The target is RNA polymerase sigma factor 70 region 4 type 2 domain-containing protein.

Target sequence: MPNFPFSTNNEELKNSVQTLFLLHINPNKISDLIAEAYKNTPKKWKEEIFYLLNNKIQNKEIKKEYLIEDLNSDVLETLYDSQIWQKINTLSFEDKLPYLLHHILGWNNEQLGNLLNLSISEVEILLVKILKKLSE

Starting minibinder sequence: MKEELVFQYFAREALKELKKELIERKKEKLKKEKEKNGLSDEDVEIKKEIFERRLRKFFKLDEEEEKRAEKAMREAEEEEEEE

Co-folded model of the target and the binder:
């Protein structure tokens, strides 16, 4: 991308976009979320994206606009191009979200706990359970 | 000064890059399938075109948002050049 005029890292923007797409978020909503997050909190836009997402999908009708439920199988196989990635795709949204935030975006247990309303130890237990699901 | 629209422009560019990456992954998968299963060049091209059509349906970005973001990006570039 030419001439990125912000103090933030361009790779962080790309990683945020990829994470949202791996959660099956509608591409138009991805760009809207990121723009709204930057407008709300320019210095913490990376975290704000996921607070906004969680708030928006609490309404079941809005959730249908955000989460794509009928992705084409050929697209899914190409997006999730390894056995481990295909296993990650079998996770519920509630497990997939913290897993991707931790492993792609580098969120720590405190950040995850704040998003999910969990203690740090509850986050540790959650991540271990997710990893056990993925190991077999 | 619509910084969030310029930021949206770059988010949309990242989505276009992801779409291109998925097309390249599919090309690589088809190349391997051709070698393994004996697909013709014509079959490979047909499967690639079908995949690209499926992706375009997914990555159909709103034109009005694109126009607003492009306008904001041009305005930001003009301000930078006037320095």
């Amino acid at each position: 991308m030419p001439n990125f005029p912000f103090s933030t890292n361009n790779e962080e923007l790309k990683n945020s976009v990829q994470t949202l797409f791996l959660l099956h978020i509608n591409p138009n909503k991805i760009s809207d979320l990121i723009a709204e997050a930057y407008k709300n909190t320019p210095k913490k836009w990376k975290e704000e994206i996921f607070y906004l997402l969680n708030n928006k999908i609490q309404n079941k009708e809005i959730k249908k606009e955000y989460l794509i439920e009928d992705l084409n199988s050929d697209v899914l196989e190409t997006l999730y191009d390894s056995q481990i990635w295909q296993k990650i795709n079998t996770l519920s949204f509630e497990d997939k979200l913290p897993y991707l935030l931790h492993h792609i975006l580098g969120w720590n247990n405190e950040q995850l706990g704040n998003l999910l309303n969990l203690s740090i130890s509850e986050v540790e237990i959650l991540l271990v359970k997710i990893l056990k699901k993925l190991s077999e | 000064m619509k910084e969030e629209l310029v930021f949206q422009y770059f988010a949309r560019e990242a989505l276009k890059e992801l779409k291109k990456e998925l097309i390249e992954r599919k090309k690589e998968k088809l190349k391997k399938e051709k070698e393994k299963n004996g697909l013709s060049d014509e079959d490979v091209e047909i499967k690639k075109e079908i995949f690209e059509r499926r992706l375009r349906k997914f990555f159909k970005l709103d034109e009005e948002e694109e126009k607003r973001a492009e306008k904001a990006m041009r305005e930001a570039e003009e301000e930078e050049e006037e320095e």

All structures and binding effects described here are predicted by computation, and none has been measured.

## Mutant 1

Problem: Is L18Y/L55M likely to harm binding?

Solution: Yes, it is predicted to be harmful, so the starting design remains the parent sequence. In binder helix 1, L18 touches target F21, while tyrosine also reaches Q18 and L79. In helix 2, M55 keeps leucine's contact with target V75. Contacts with target P5, K14 and D81 are lost elsewhere, which may outweigh the ring's wider reach.

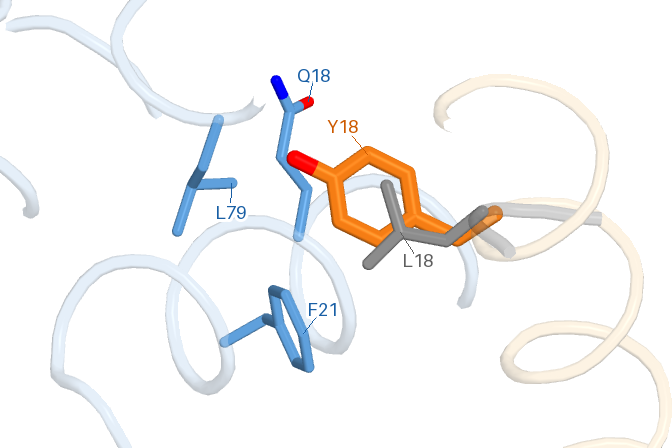
L18Y beside target Q18, F21 and L79, with the old side chain gray, the new one orange and target residues blue. Only one of the repeated predictions is pictured each time, with dashes for its possible hydrogen bonds; the text counts only contacts that most of the models share.

## Mutant 2

Problem: Is predicted binding preserved in A11D/F58M?

Solution: Yes, it is essentially preserved in the model, and the parent sequence stays. In helix 1, D11 adds a hydrogen bond to target S31 and a contact with L13. In helix 2, flexible M58 trades target V75 for F21 and P27. Binder Q8 loses its hydrogen bond to target D32, so gains and losses may cancel.

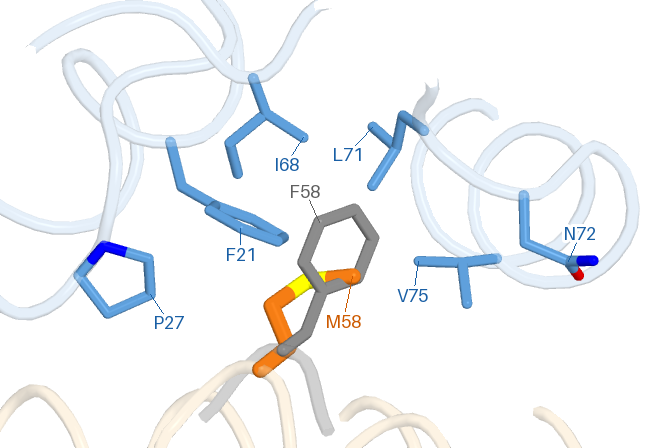
F58M among target F21, P27, I68, L71 and V75.

## Mutant 3

Problem: Would V6Y/L18F be preferred over the parent sequence for engaging the target?

Solution: No, the parent sequence is predicted to bind better and is kept. Both helix 1 rings extend their reach: Y6 adds target P5 to its contact with F6, and F18 adds target Q18 and L79. Binder A11, however, loses target I34. The added bulk may shift the helix, though neither mutation can be blamed alone.

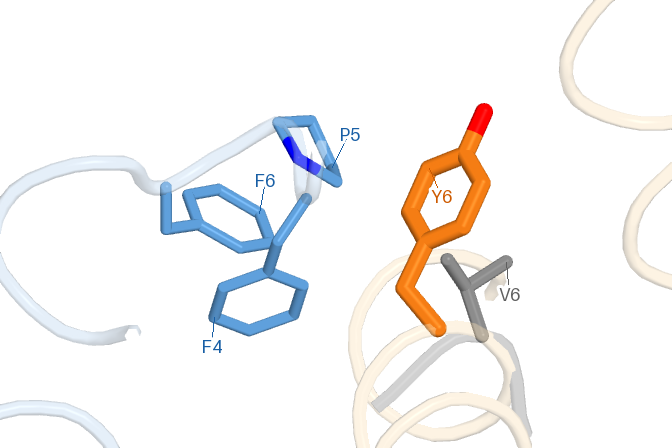
V6Y beside target F4, P5 and F6.

## Mutant 4

Problem: Does R54K/F58I improve predicted binding?

Solution: No, it is computed to be roughly neutral and is not kept. In helix 2, K54 retains the positive charge and the salt bridge to target D74 but loses N72. Branched I58 exchanges target I68 for F21 and P27, remaining in nonpolar surroundings. Helix 1 meanwhile gives up contacts with target F4, P5 and A35.

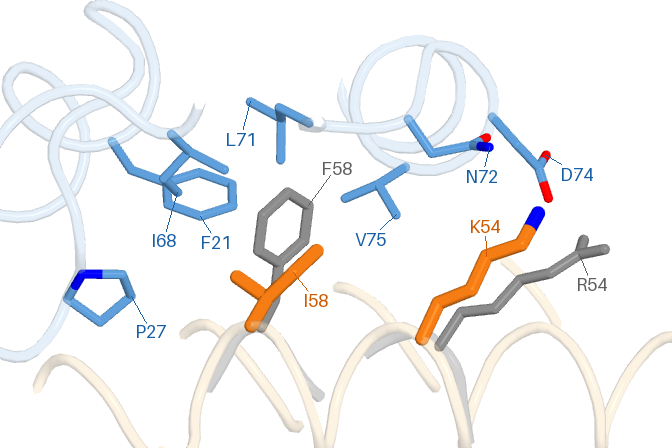
R54K/F58I with target F21, P27, I68, L71, N72, D74 and V75.

## Mutant 5

Problem: With L18Y/F58I, is modelled binding tightened or loosened?

Solution: Tightened, by the look of the prediction, and this becomes the parent sequence. Where L18 meets only target F21, Y18 also covers V17, Q18 and L79. I58 gains target F21 and P27, and binder Q8 gains a hydrogen bond to target S31. Neither mutation brings an improvement with its earlier partner, so the two may cooperate by enclosing target F21 from both helices.

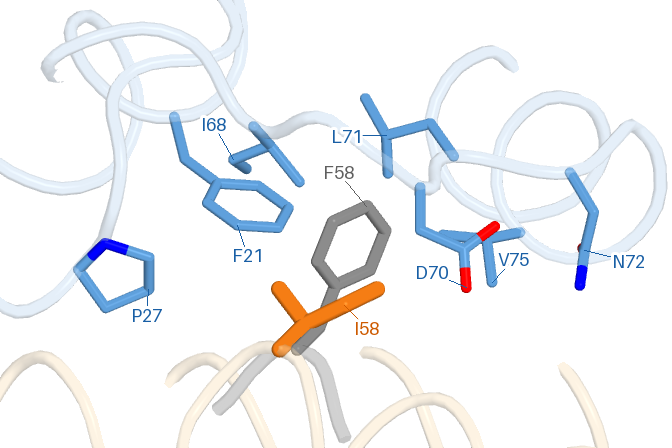
F58I among target F21, P27, I68, L71 and V75.

## Mutant 6

Problem: Is F7M/Y18L likely to be harmful to binding?

Solution: No, it is predicted to be neutral, and the parent sequence stands. In helix 1, M7 loses target L13 but, still long and nonpolar, holds I34, Y38 and W45. L18 retreats to target F21 alone. New contacts from binder E3, E4 and V6 may compensate.

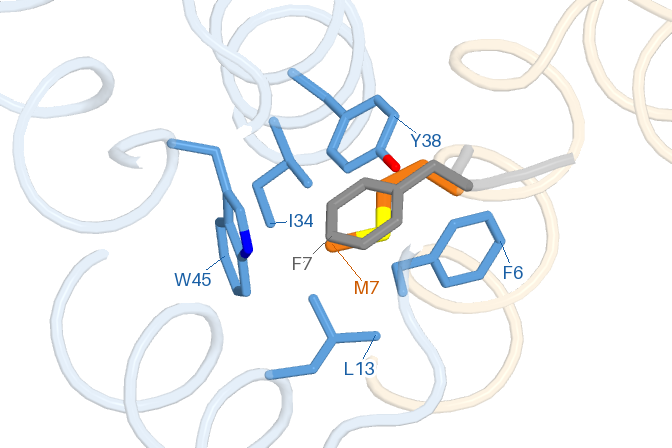
F7M with target F6, L13, I34, Y38 and W45.

## Mutant 7

Problem: Is binding expected to be preserved in Y18W/K29T?

Solution: Yes, predicted binding is essentially unchanged, and neither mutation is adopted. W18 covers target Q18, F21 and L79 as tyrosine does, but misses V17. Further along helix 1, short T29 loses lysine's hydrogen bond to the backbone of target E77. That bond may be dispensable, or offset by a new one from binder R12 to target S31.

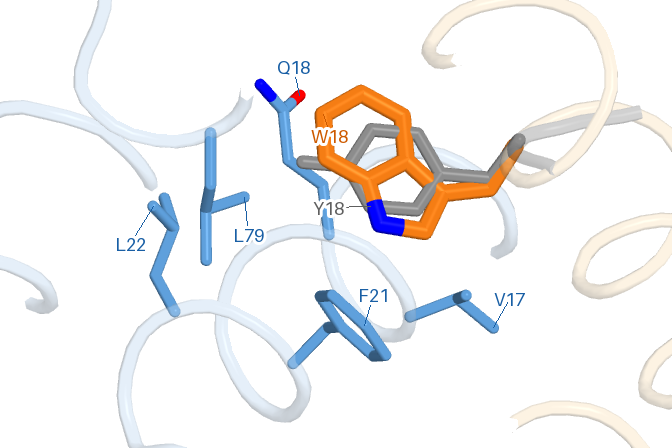
Y18W beside target V17, Q18, F21, L22 and L79.

## Mutant 8

Problem: Would A11R/F59I be favored over the parent sequence for engaging the target?

Solution: No, the parent sequence is predicted to bind far better and stays. Small A11 touches target I34, whereas R11 also reaches A35 and hydrogen bonds to S31. In helix 2, I59 keeps phenylalanine's partners, target F21 and P27. Binder E17 gains a salt bridge to target K14, but binder Q8 loses its hydrogen bonds to target S31 and D32. Arginine may crowd Q8 out, or the ring at 59 may be missed.

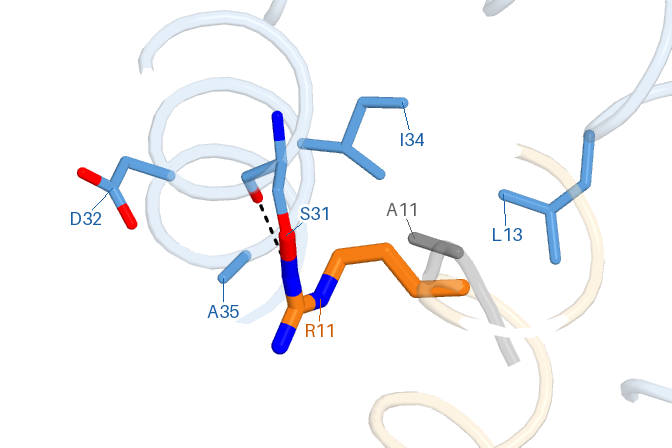
A11R with target L13, S31, D32, I34 and A35.

## Mutant 9

Problem: Does L22Y/D62H improve modelled binding?

Solution: No, it makes predicted binding much worse and is dropped. In helix 1, Y22 meets target F21 and L79 as leucine does. Loop residue H62 keeps the backbone hydrogen bond to target N28 and also rests against it. Binder Y18 loses target F21 and L79, suggesting that the tyrosines compete for one surface, although the loop mutation may contribute.

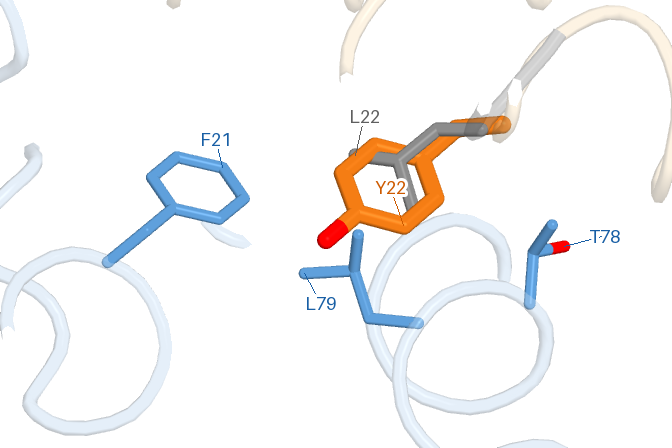
L22Y beside target F21, T78 and L79.

## Mutant 10

Problem: With R54K/E80K, is predicted binding tightened or loosened?

Solution: Seemingly neither in the model, so the parent sequence is retained. K54 keeps both the contact with target N72 and the salt bridge to D74, again suggesting that either positive side chain serves. In helix 3, K80 loses glutamate's contact with target P2 at no evident net cost.

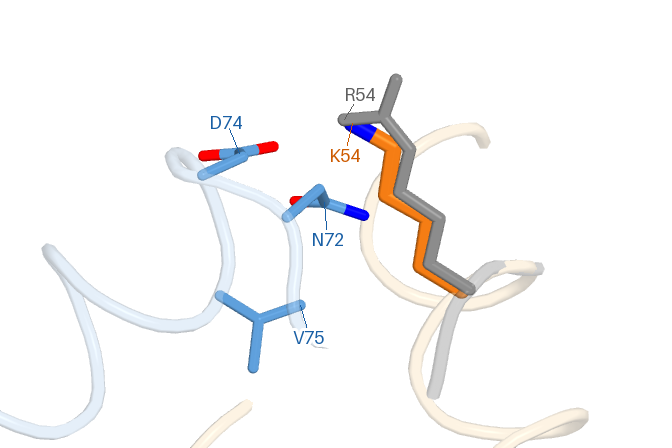
R54K beside target N72, D74 and V75.

## Mutant 11

Problem: Is L15I/A76Y likely to harm binding?

Solution: No, it is predicted to be beneficial and becomes the parent sequence. In helix 1, I15 retains target V17, I30 and S31 but releases P27. In helix 3, A76 touches only target F4, while Y76 spans F4 and F6. Joining these aromatic rings plausibly buries more nonpolar surface, but neither mutation is tested alone.

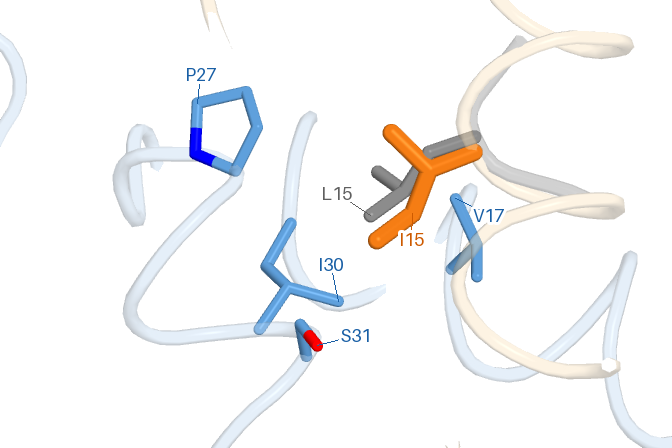
L15I among target V17, P27, I30 and S31.

## Mutant 12

Problem: Is modelled binding preserved in Y18R/L55P?

Solution: No, it is predicted to be greatly reduced, and the parent sequence stays. Beforehand, Y18 covers target V17, Q18, F21 and L79, and L55 touches target V75. The mutant cannot be placed reliably on the target, so its contacts are unknown. Proline may disrupt helix 2, and arginine would bring a charge to a largely nonpolar patch.

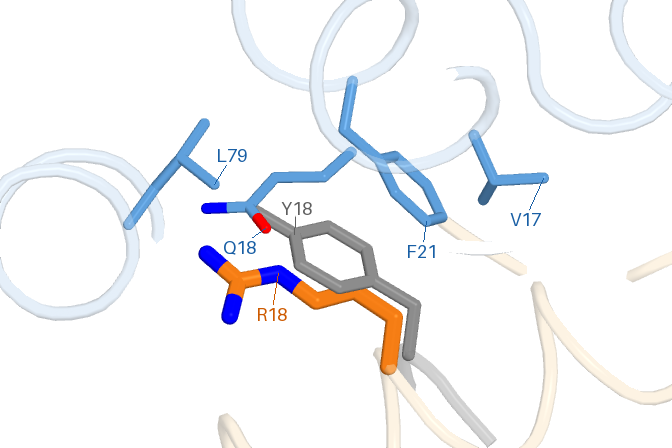
Y18R with target V17, Q18, F21 and L79.

## Mutant 13

Problem: Would Q8Y/E83Y be preferred to the parent sequence as a partner for the target?

Solution: No, the parent sequence is expected to bind better and is kept. In helix 1, Y8 lies against target S31 and A35 and hydrogen bonds to D32, replacing glutamine's bond to S31. Terminal binder position 83 makes no lasting contact either way. Glutamine may fit this polar site better, but the contacts do not clearly explain the decline.

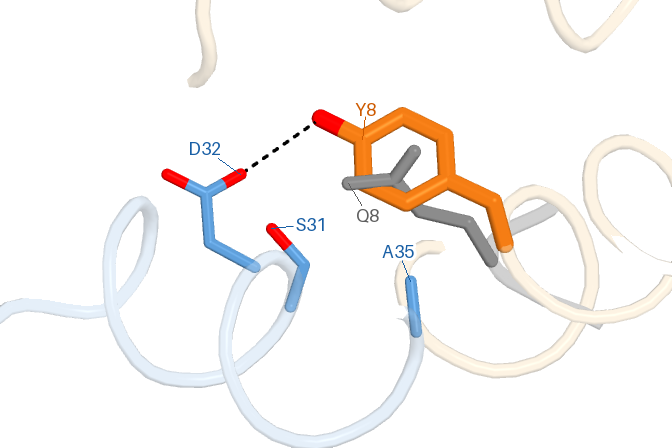
Q8Y beside target S31, D32 and A35.

## Mutant 14

Problem: Does F7I/L61K improve predicted binding?

Solution: No, computed binding is far worse, and both mutations are discarded. I7 gains target A35 but loses N9, L13 and W45, all within phenylalanine's reach. In the loop, K61 keeps target N28 but loses P27. Isoleucine may be too short for the pocket, and charged lysine may be a poor substitute for leucine against a proline ring.

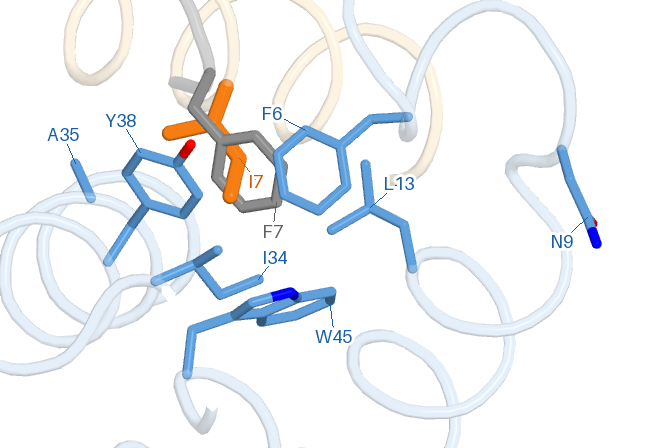
F7I among target F6, N9, L13, I34, A35, Y38 and W45.

## Mutant 15

Problem: With E3L/Y18V, is binding expected to tighten or loosen?

Solution: Neither, going by the prediction, and the parent sequence stands. Early in helix 1, E3 only grazes target F6 and Y38, and L3 merely brushes Y38. V18 keeps just target F21 of tyrosine's partners. Binder R12, A14 and I15 pick up target S31, V17 and P27 respectively, perhaps making up for the smaller side chain.

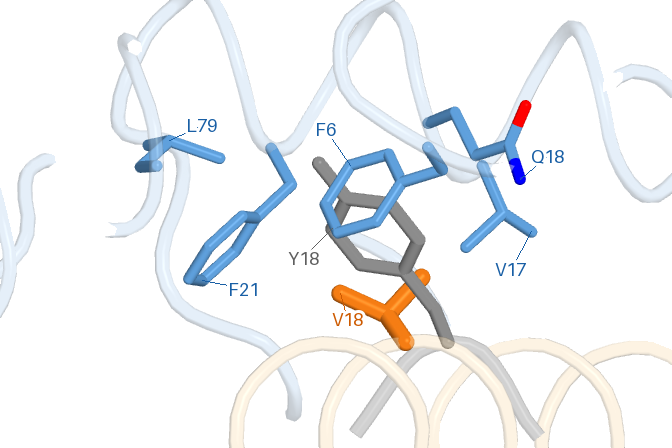
Y18V with target V17, Q18, F21 and L79.

## Mutant 16

Problem: Is A11G/Y18M likely to be harmful to binding?

Solution: No, it is predicted to be neutral and is not adopted. Without alanine's methyl group against target I34, G11 only skims L13, V17 and I34. M18 retains target V17 and F21 but loses Q18 and L79. Gains elsewhere, including a hydrogen bond from binder E3 to target Y38, may balance these losses.

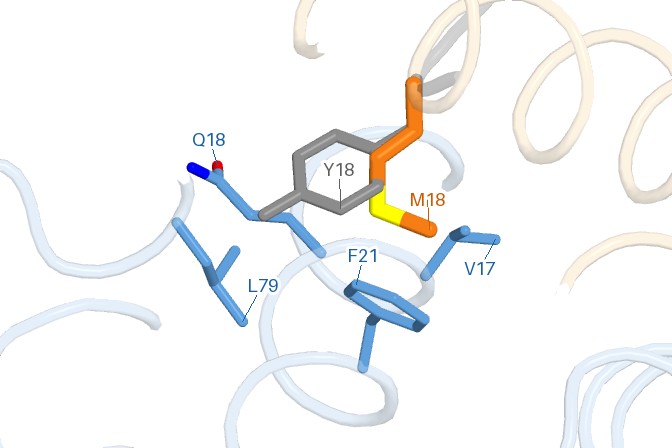
Y18M beside target V17, Q18, F21 and L79.

## What the predictions favor

The best design carries L15I/L18Y/F58I/A76Y, from mutants 5 and 11, and is predicted to bind far better than the start.

Final sequence: MKEELVFQYFAREAIKEYKKELIERKKEKLKKEKEKNGLSDEDVEIKKEIFERRLRKIFKLDEEEEKRAEKAMREYEEEEEEE

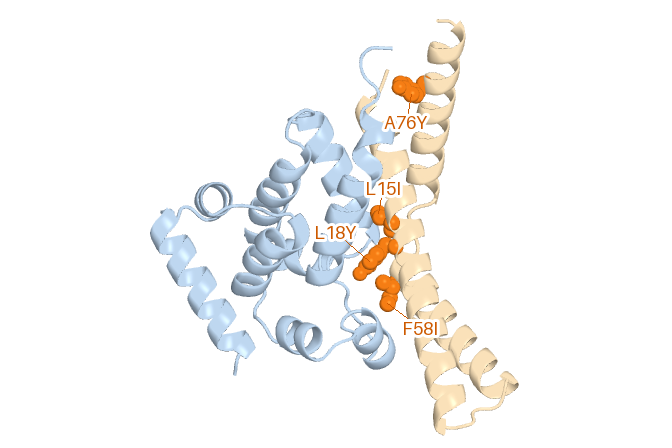
The final complex, with the target pale blue, the binder pale orange and the L15I/L18Y/F58I/A76Y side chains as orange spheres.

The predictions favor nonpolar coverage of two target regions. In one, binder F7 fills the pocket lined by target L13, I34, Y38 and W45, while binder Y76 meets target F4 and F6 nearby. Position 7 appears to need reach, from a ring or methionine. In the other, binder Y18, L22, I58 and F59 surround target F21, flanked by binder I15 on target V17, binder F51 and L55 on target V75, and binder L61 on target P27. Position 18 is permissive: alongside I58, mutants bearing leucine, valine, methionine or tryptophan fare about as well as those with tyrosine.

Among polar contacts, the favored design keeps binder Q8 at target S31, positive side chains at binder 26 and 54 beside target D74, and hydrogen bonds from binder R25 to the backbone of target T78 and L79. The backbone of binder K60 and D62 holds target N28.

Because all mutations come in pairs, the warnings are tentative. The predictions favor a small residue at binder position 11, and argue against mutants that put proline in helix 2, arginine at 11 or 18, tyrosine at 6, 8 or 22, isoleucine at 7 or 59, lysine at 61 or histidine at 62. Added bulk appears least useful where it costs neighboring residues their contacts.